Researcher: The surface our binder covers spans strands, loops and short helical stretches of a CSD domain-containing protein from Companilactobacillus. The binder is a helical minibinder of 86 residues.

Target sequence: MFTGKIVRFNKQRGFGFINNGDSDIFFFADSILNREDFYIQEGLEADFEVAPGYKGPQAVNITIKESEAE

Starting binder: SMSAIEIDNEYFKLKDAADKIKDPEARAKAKKAIIKKFAPFLKKELKAFLRTKTPEKIEIQKKRFKKLAPEMDELLLEVLEDIEND

Structure prediction before any mutation:
Amino acid sequence: MFTGKIVRFNKQRGFGFINNGDSDIFFFADSILNREDFYIQEGLEADFEVAPGYKGPQAVNITIKESEAE
Amino acid sequence: SMSAIEIDNEYFKLKDAADKIKDPEARAKAKKAIIKKFAPFLKKELKAFLRTKTPEKIEIQKKRFKKLAPEMDELLLEVLEDIEND
């Protein structure tokens, strides 16, 4: 289980990248389990798993974390 | 005219460039200009998300924009006004 921040999200093409402090990891929008609860934007924190992908590792089973107010 | 995919790609390309601006005043100005340029596209996306949200979830999104994307605050208020007038 990894934690990172969304650094890019291309809604029309349905993909983005999560940075885990070391590298940007590709994800498909459909891999975000709770996406309907959020306007997907840069800076959102998420927990995720890493799986093999066509062009290298990709983030799957992504859960965007609710932040405390403030 | 540009397709939705082309608009989305151009928007994110410009945002990436603006984030690299080191002077905070210049960076904020660039981000506001980008928001103005892509306002119809951004309003459509934000309206689709917010149209069915409870007042509680709308307040959470306002706080999220203040923290993560303050340049979006004015656009958010415009969208909320538009939803209320629909």

How do they meet?

Modeller: Binder helix 1 lies along target R8 to R13 and reaches target E42. Helices 2 and 3 cover target E36 to L44, including the aromatic F38 and Y39. The structures are computed, so every effect on binding is a prediction, not a measurement.

Researcher: Binder D8 rests against target N10 and Q12 and hydrogen-bonds to the K11 backbone, while binder K63 touches target A69. What does D8I/K63G do?

Modeller: It ranks worse than the start, with no reliable placement on the target. Isoleucine cannot make the side-chain hydrogen bond, and glycine may loosen helix 3, so either could be responsible.

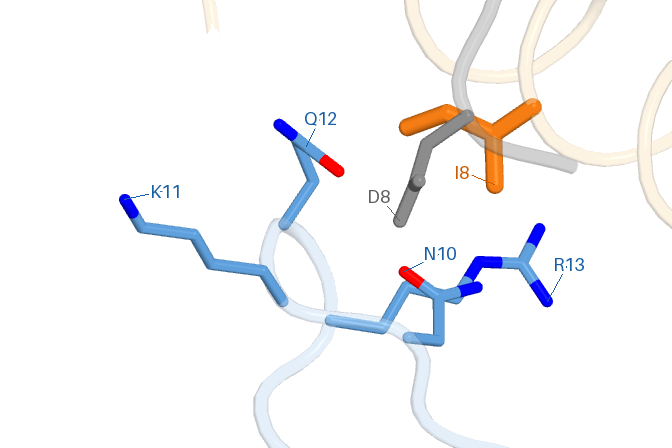
D8I beside target N10 to R13, with the old side chain gray, the new one orange and target residues blue. The close-ups each come from a single predicted structure, whose polar contacts are dashed; the discussion ignores those that don't recur across predictions.

Researcher: What about I5A/F49V/Q61A/M72F? Binder I5 touches target R13, F49 covers target D37 to Y39, Q61 hydrogen-bonds to target Q41, and M72 grazes target Y39.

Modeller: This is expected to be a far weaker binder, and its position is uncertain. Shrinking side chains on three helices probably removes too much of the contact surface.

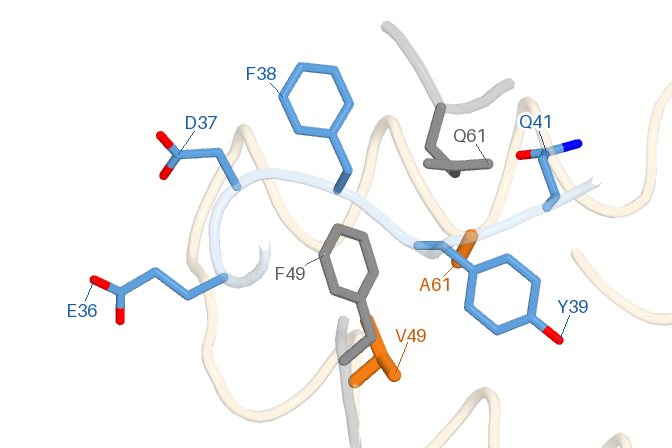
F49V and Q61A overlaid on the earlier pose, near target E36 to Y39 and Q41.

Researcher: Binder D16 forms a salt bridge with target R8 but sits near the like-charged E42. Binder F65 leans on target Y39 and Q41. How does D16E/F65D fare?

Modeller: It ranks far worse, and no dependable complex emerges. The likelier cause is F65D, which puts a charge where a nonpolar ring meets the target's tyrosine.

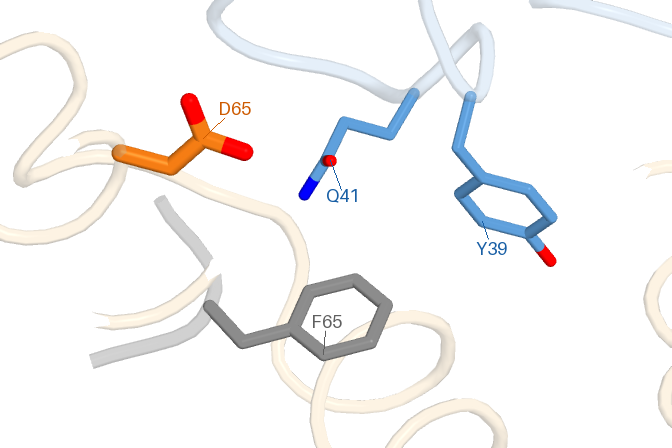
F65D overlaid on the earlier pose, beside target Y39 and Q41.

Researcher: K15Q/D16S/L46G/L68V changes D16 too. Binder K15 pairs with target E42, L46 touches target Y39, and L68 meets target Q41 and G43. What happens?

Modeller: The set is expected to reduce affinity greatly, so the start remains the best design so far. The binding geometry is unresolved, but losing charge pairing along with leucine packing is a plausible cause.

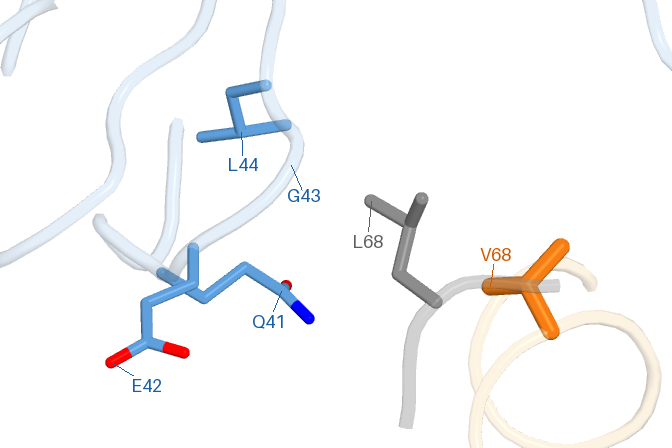
L68V overlaid on the earlier pose, near target Q41 to L44.

Researcher: Binder N9 hydrogen-bonds to target N10, and F65 lies against target Y39 and Q41. What comes of N9D/F65M?

Modeller: It ranks better and becomes the best design so far. D9 keeps the hydrogen bond and adds packing and a salt bridge with target R13. M65 still touches target Y39, and binder L68 gains target L44. The new charge pair may help, though the substitutions' effects cannot be separated.

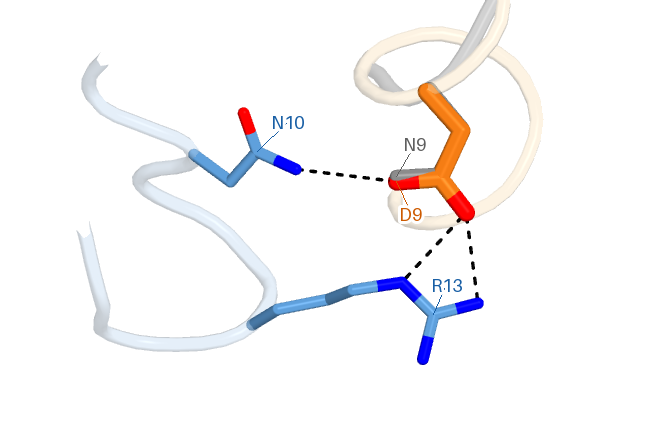
N9D beside target N10 and R13.

Researcher: Building on that, what does D9W/M65S do at those contacts with target N10, R13 and Y39?

Modeller: It is expected to reduce affinity sharply. W9 only brushes target N10, and S65 makes no lasting contact. Binder E45 gains a hydrogen bond to target Y39, apparently too little to replace the salt bridge and nonpolar packing.

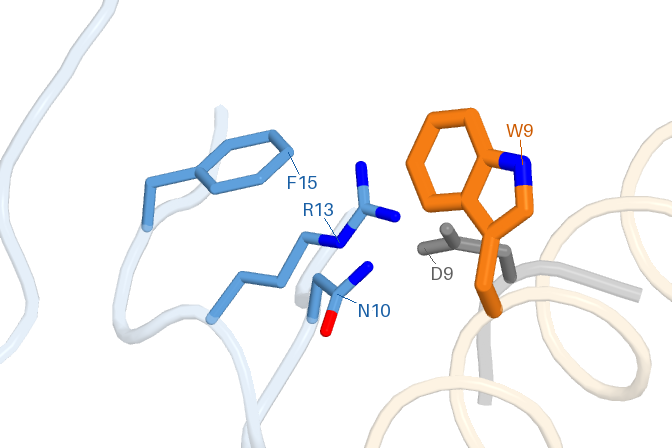
D9W near target N10, R13 and F15.

Researcher: Binder I5 now touches target Q12 and R13, and L46 sits against target Y39. And I5T/L46G?

Modeller: That design ranks far worse and cannot be placed reliably. Threonine offers less nonpolar surface, while glycine removes the side chain and may destabilize helix 2.

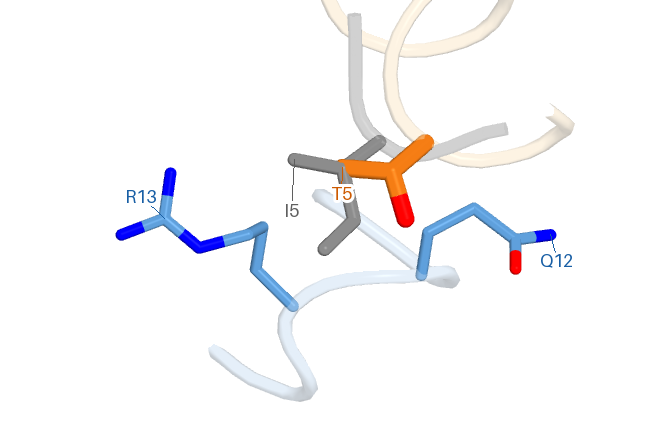
I5T beside target Q12 and R13.

Researcher: Binder E45 only skims target K11, Q12 and Y39, whereas F49 covers target D37 to Y39. What is predicted for E45V/F49L?

Modeller: A much weaker binder is expected, with no clear binding arrangement. Leucine may fit this patch less well than a flat ring, but E45V could also contribute.

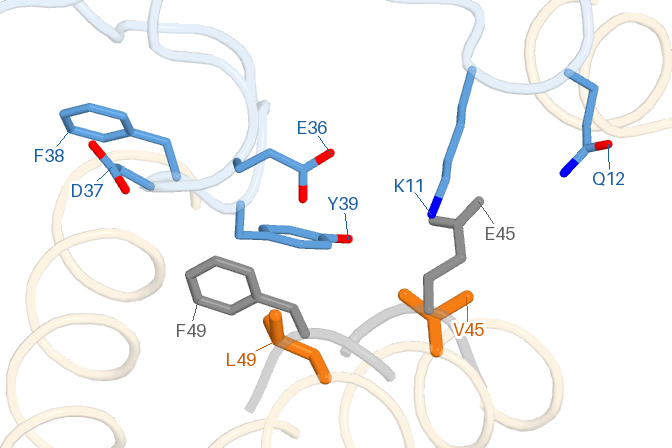
F49L and E45V overlaid on the earlier pose, with target K11, Q12 and E36 to Y39.

Researcher: F49K/R64K changes the same ring, plus binder R64, which lies against target F38 and L44. How does it rank?

Modeller: Far worse. K49 retains target F38 and Y39, pairs with E36 and hydrogen-bonds to the R35 and F38 backbones. Binder K64 keeps its packing and adds bonds to the target K65 and E66 backbones. These gains don't explain the result, though pulling a charge out of water at position 49 may be costly.

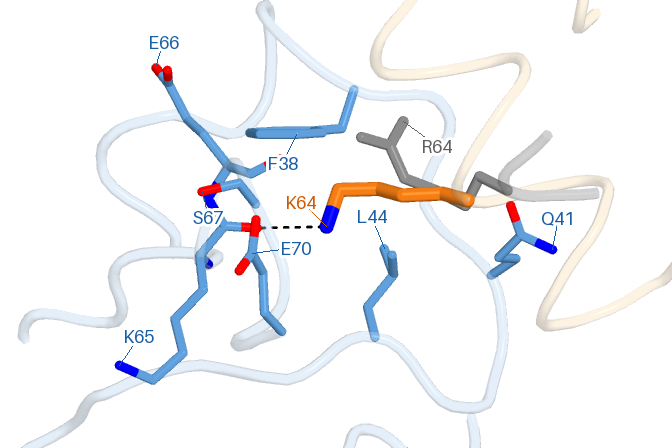
R64K among target residues including F38, L44, K65 and E66.

Researcher: Binder K53, in a loop, hydrogen-bonds to the target E36 backbone, next to the patch F49 covers. What about F49Y/K53L?

Modeller: The pair is expected to reduce affinity greatly. Y49 touches target F38 and Y39 and bonds to the backbone from D37 to Y39, but L53 loses contact. The cost could lie in the missing loop bond or in accommodating the hydroxyl.

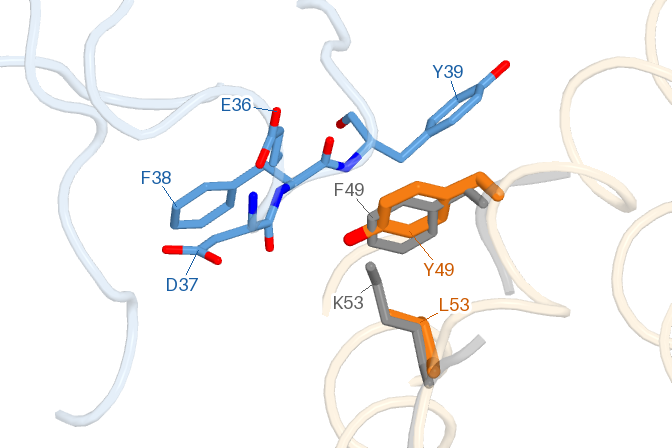
F49Y and K53L beside target E36 to Y39.

Researcher: And E45R/F49L, changing the light contact with target K11, Q12 and Y39 and the ring over target D37 to Y39?

Modeller: It ranks far worse, without a trustworthy complex. Both designs containing F49L fare badly, which suggests the ring matters, although both also change E45.

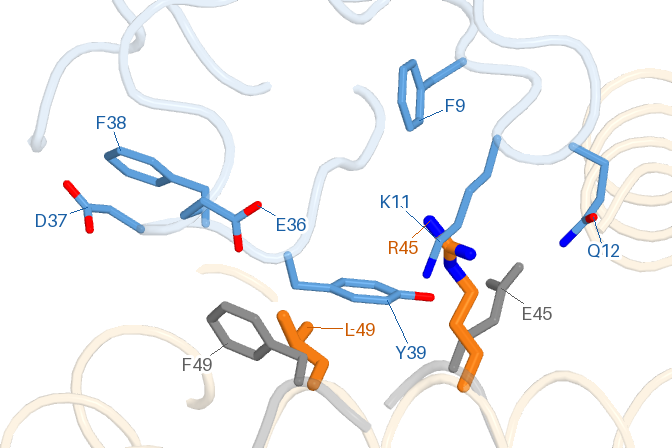
F49L and E45R overlaid on the earlier pose, near target K11, Q12 and E36 to Y39.

Researcher: Binder D16 pairs with target R8, and L46 touches target Y39. What does D16W/L46M do?

Modeller: It ranks about the same and is not carried forward. W16 lies against target R8, and M46 keeps target Y39. Packing may compensate for the salt bridge, and methionine seems a tolerable substitute for leucine.

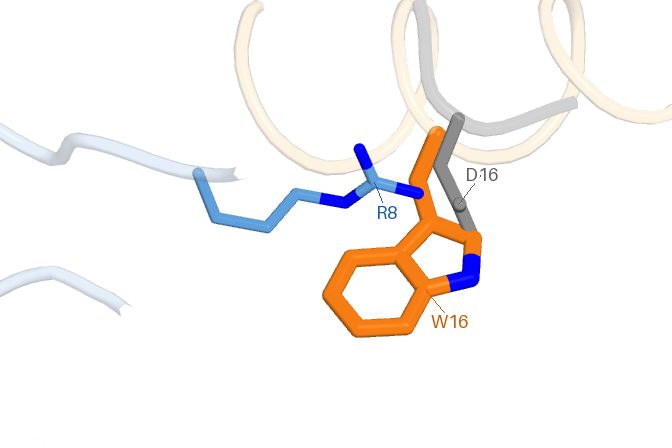
D16W beside target R8.

Researcher: Binder D8 now touches target Q12 and bonds to the K11 and Q12 backbones. Binder D19 sits near the like-charged target E42. How does D8E/D19N fare?

Modeller: It is expected to enhance affinity greatly, and both substitutions are kept. E8 retains those contacts and adds target N10 and a bond to the R13 backbone, while N19 has no stable partner. Binder F41 gains target Q12, though D9 loses its packing against target R13. Longer reach at 8 and less repulsion at 19 are both plausible reasons.

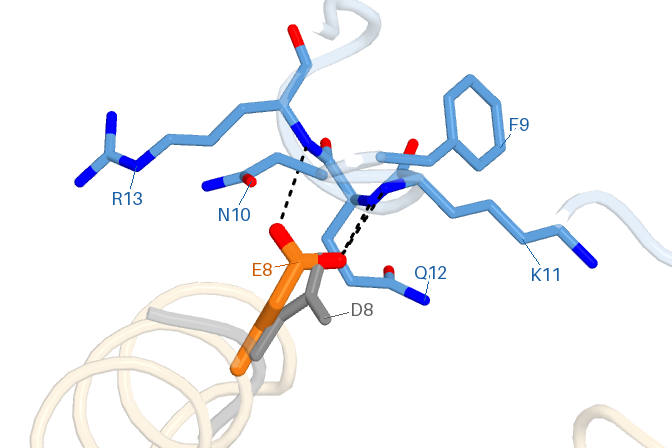
D8E alongside target F9 to R13.

Researcher: Binder F12 covers target R8 to N10, L46 and M65 touch target Y39, and R64 meets target F38 and L44. What about F12W/L46F/R64I/M65T?

Modeller: This ranks worse. W12 spreads over target V7 to F9 and E42, bonding to the F9 backbone, and F46 keeps target Y39. However, I64 retains only target F38, T65 loses contact, and binder L68 leaves target Q41. Losses along helix 3 may outweigh any gain.

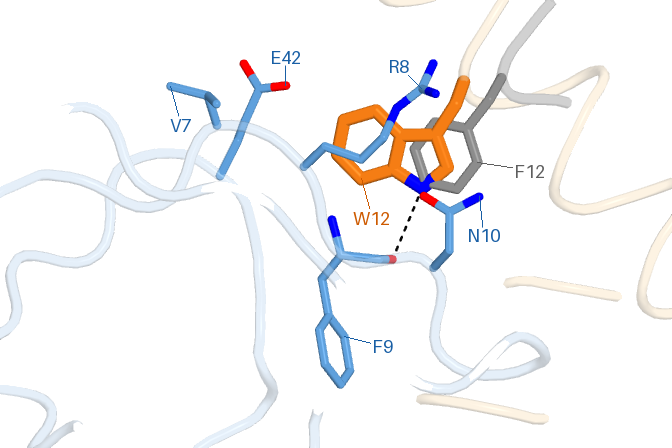
F12W near target V7 to N10 and E42.

Researcher: Binder F41 rests on target Q12, and M72 grazes target Y39. What follows from F41R/M72I?

Modeller: It is expected to be a far weaker binder. R41 still touches target Q12, and I72 makes no persistent contact. Binder I5 loses target Q12, and E8 its bond to target R13. These modest changes hardly explain the size of the drop; perhaps the original residues help position the binder's helices.

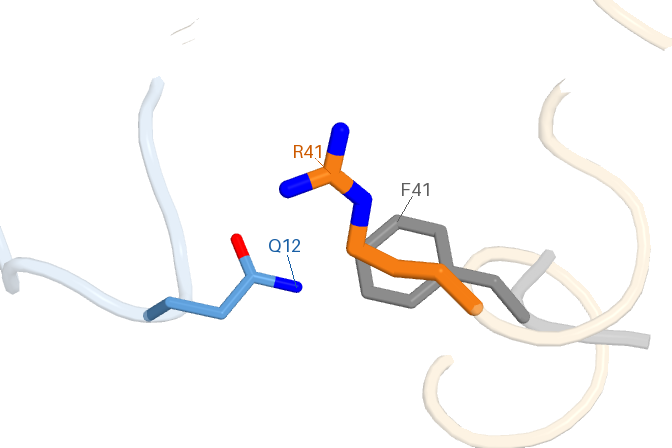
F41R beside target Q12.

Researcher: Consider F12L/D16E/I35V/A48E. Binder F12 covers target R8 to N10 and D16 pairs with target R8, while binder I35 and A48 have no regular target contact.

Modeller: That ranks better and becomes the best design so far. L12 touches only target N10, E16 keeps the salt bridge, and V35 and E48 stay off the interface. Binder N19 gains a hydrogen bond to target E42. E8 gains packing with target K11 but loses its R13 bond, and binder F41 eases away from target Q12. Helix 1 may settle more favorably, but no single substitution can take the credit.

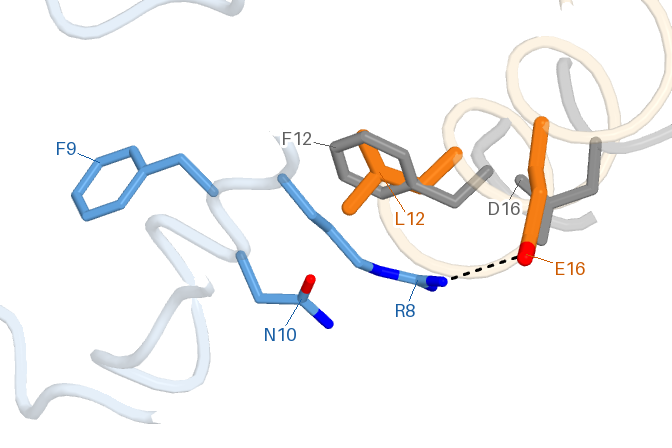
F12L and D16E beside target R8 to N10.

Researcher: Binder A4 sits against target Q12, which binder F41 now only brushes. What does A4H/F41D do?

Modeller: It is expected to reduce affinity greatly, and the complex is poorly defined. Histidine may crowd the contact, or aspartate may disrupt nonpolar packing around position 41.

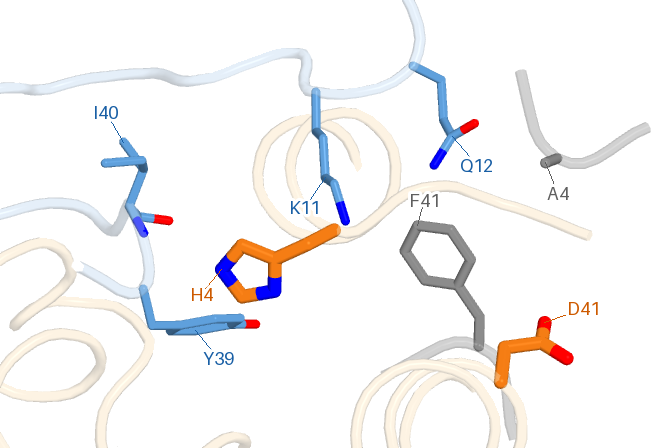
A4H and F41D overlaid on the earlier pose, near target K11, Q12, Y39 and I40.

Researcher: Binder L12 touches target N10, and L68 covers target Q41, G43 and L44. How does L12K/L68W rank?

Modeller: Far worse. K12 pairs with target E42 and bonds to the F9 backbone, while W68 meets target G43, L44 and S67. But binder E16, N19 and Q61 lose their bonds to target R8, E42 and Q41, respectively. The new contacts seem to displace a better network.

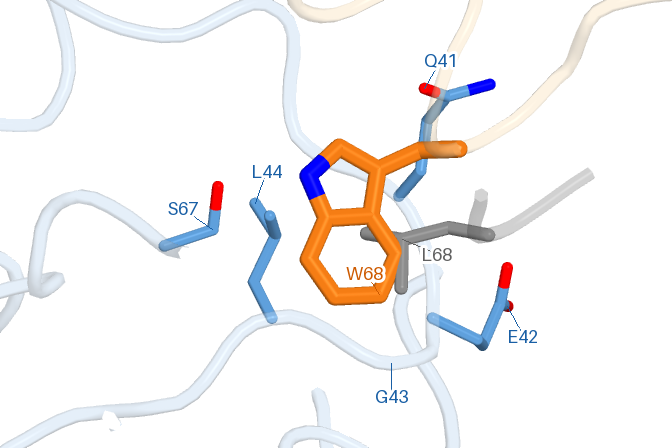
L68W near target Q41 to L44 and S67.

Researcher: And A4R/M65K/L68K/M72S? Binder A4 touches target Q12, M65 and more faintly M72 touch target Y39, and L68 covers target Q41, G43 and L44.

Modeller: A far weaker binder is expected, with no convincing placement. Charged side chains probably suit these close packing sites poorly.

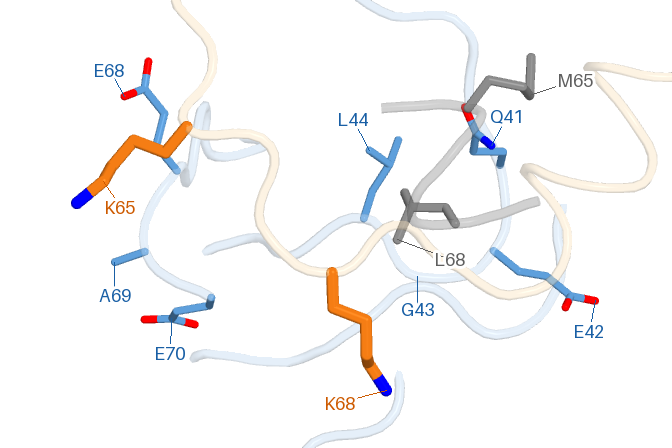
L68K and M65K overlaid on the earlier pose, near target Q41 to L44 and E68 to E70.

Researcher: Which design is best overall?

Modeller: The one carrying D8E/N9D/F12L/D16E/D19N/I35V/A48E/F65M. It ranks far better than the start, and its interface is predicted with confidence.

Final binder: SMSAIEIEDEYLKLKEAANKIKDPEARAKAKKAIVKKFAPFLKKELKEFLRTKTPEKIEIQKKRMKKLAPEMDELLLEVLEDIEND

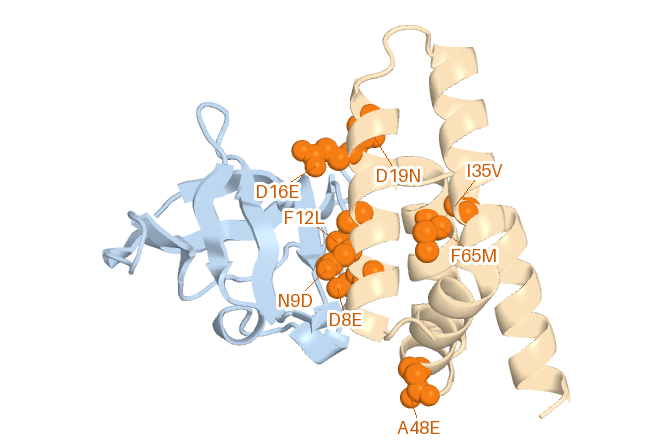
The final complex, with the target pale blue, the binder pale orange and side chains that differ from the start as orange spheres.

Researcher: What does this target want from a binder?

Modeller: On helix 1, the predictions favor matched polar groups: E8 for the target K11 and Q12 backbones, acids at 9 and 16 for target R13 and R8, and K15 with neutral N19 for target E42. Nonpolar A4, I5 and L12 supply packing alongside them.

On helices 2 and 3, they favor phenylalanine at 49 over target D37 to Y39, leucine or methionine at 46 and methionine at 65 against target Y39, and leucine at 68 over target Q41, G43 and L44. Binder K53, Q61 and R64 add polar links to target E36, Q41 and E66, respectively.

They disfavor glycine at 46, replacing F41 or F49, charged or small polar residues at 65, and trading established packing for extra polar contacts. Because the substitutions come in groups, each single-position preference remains an inference.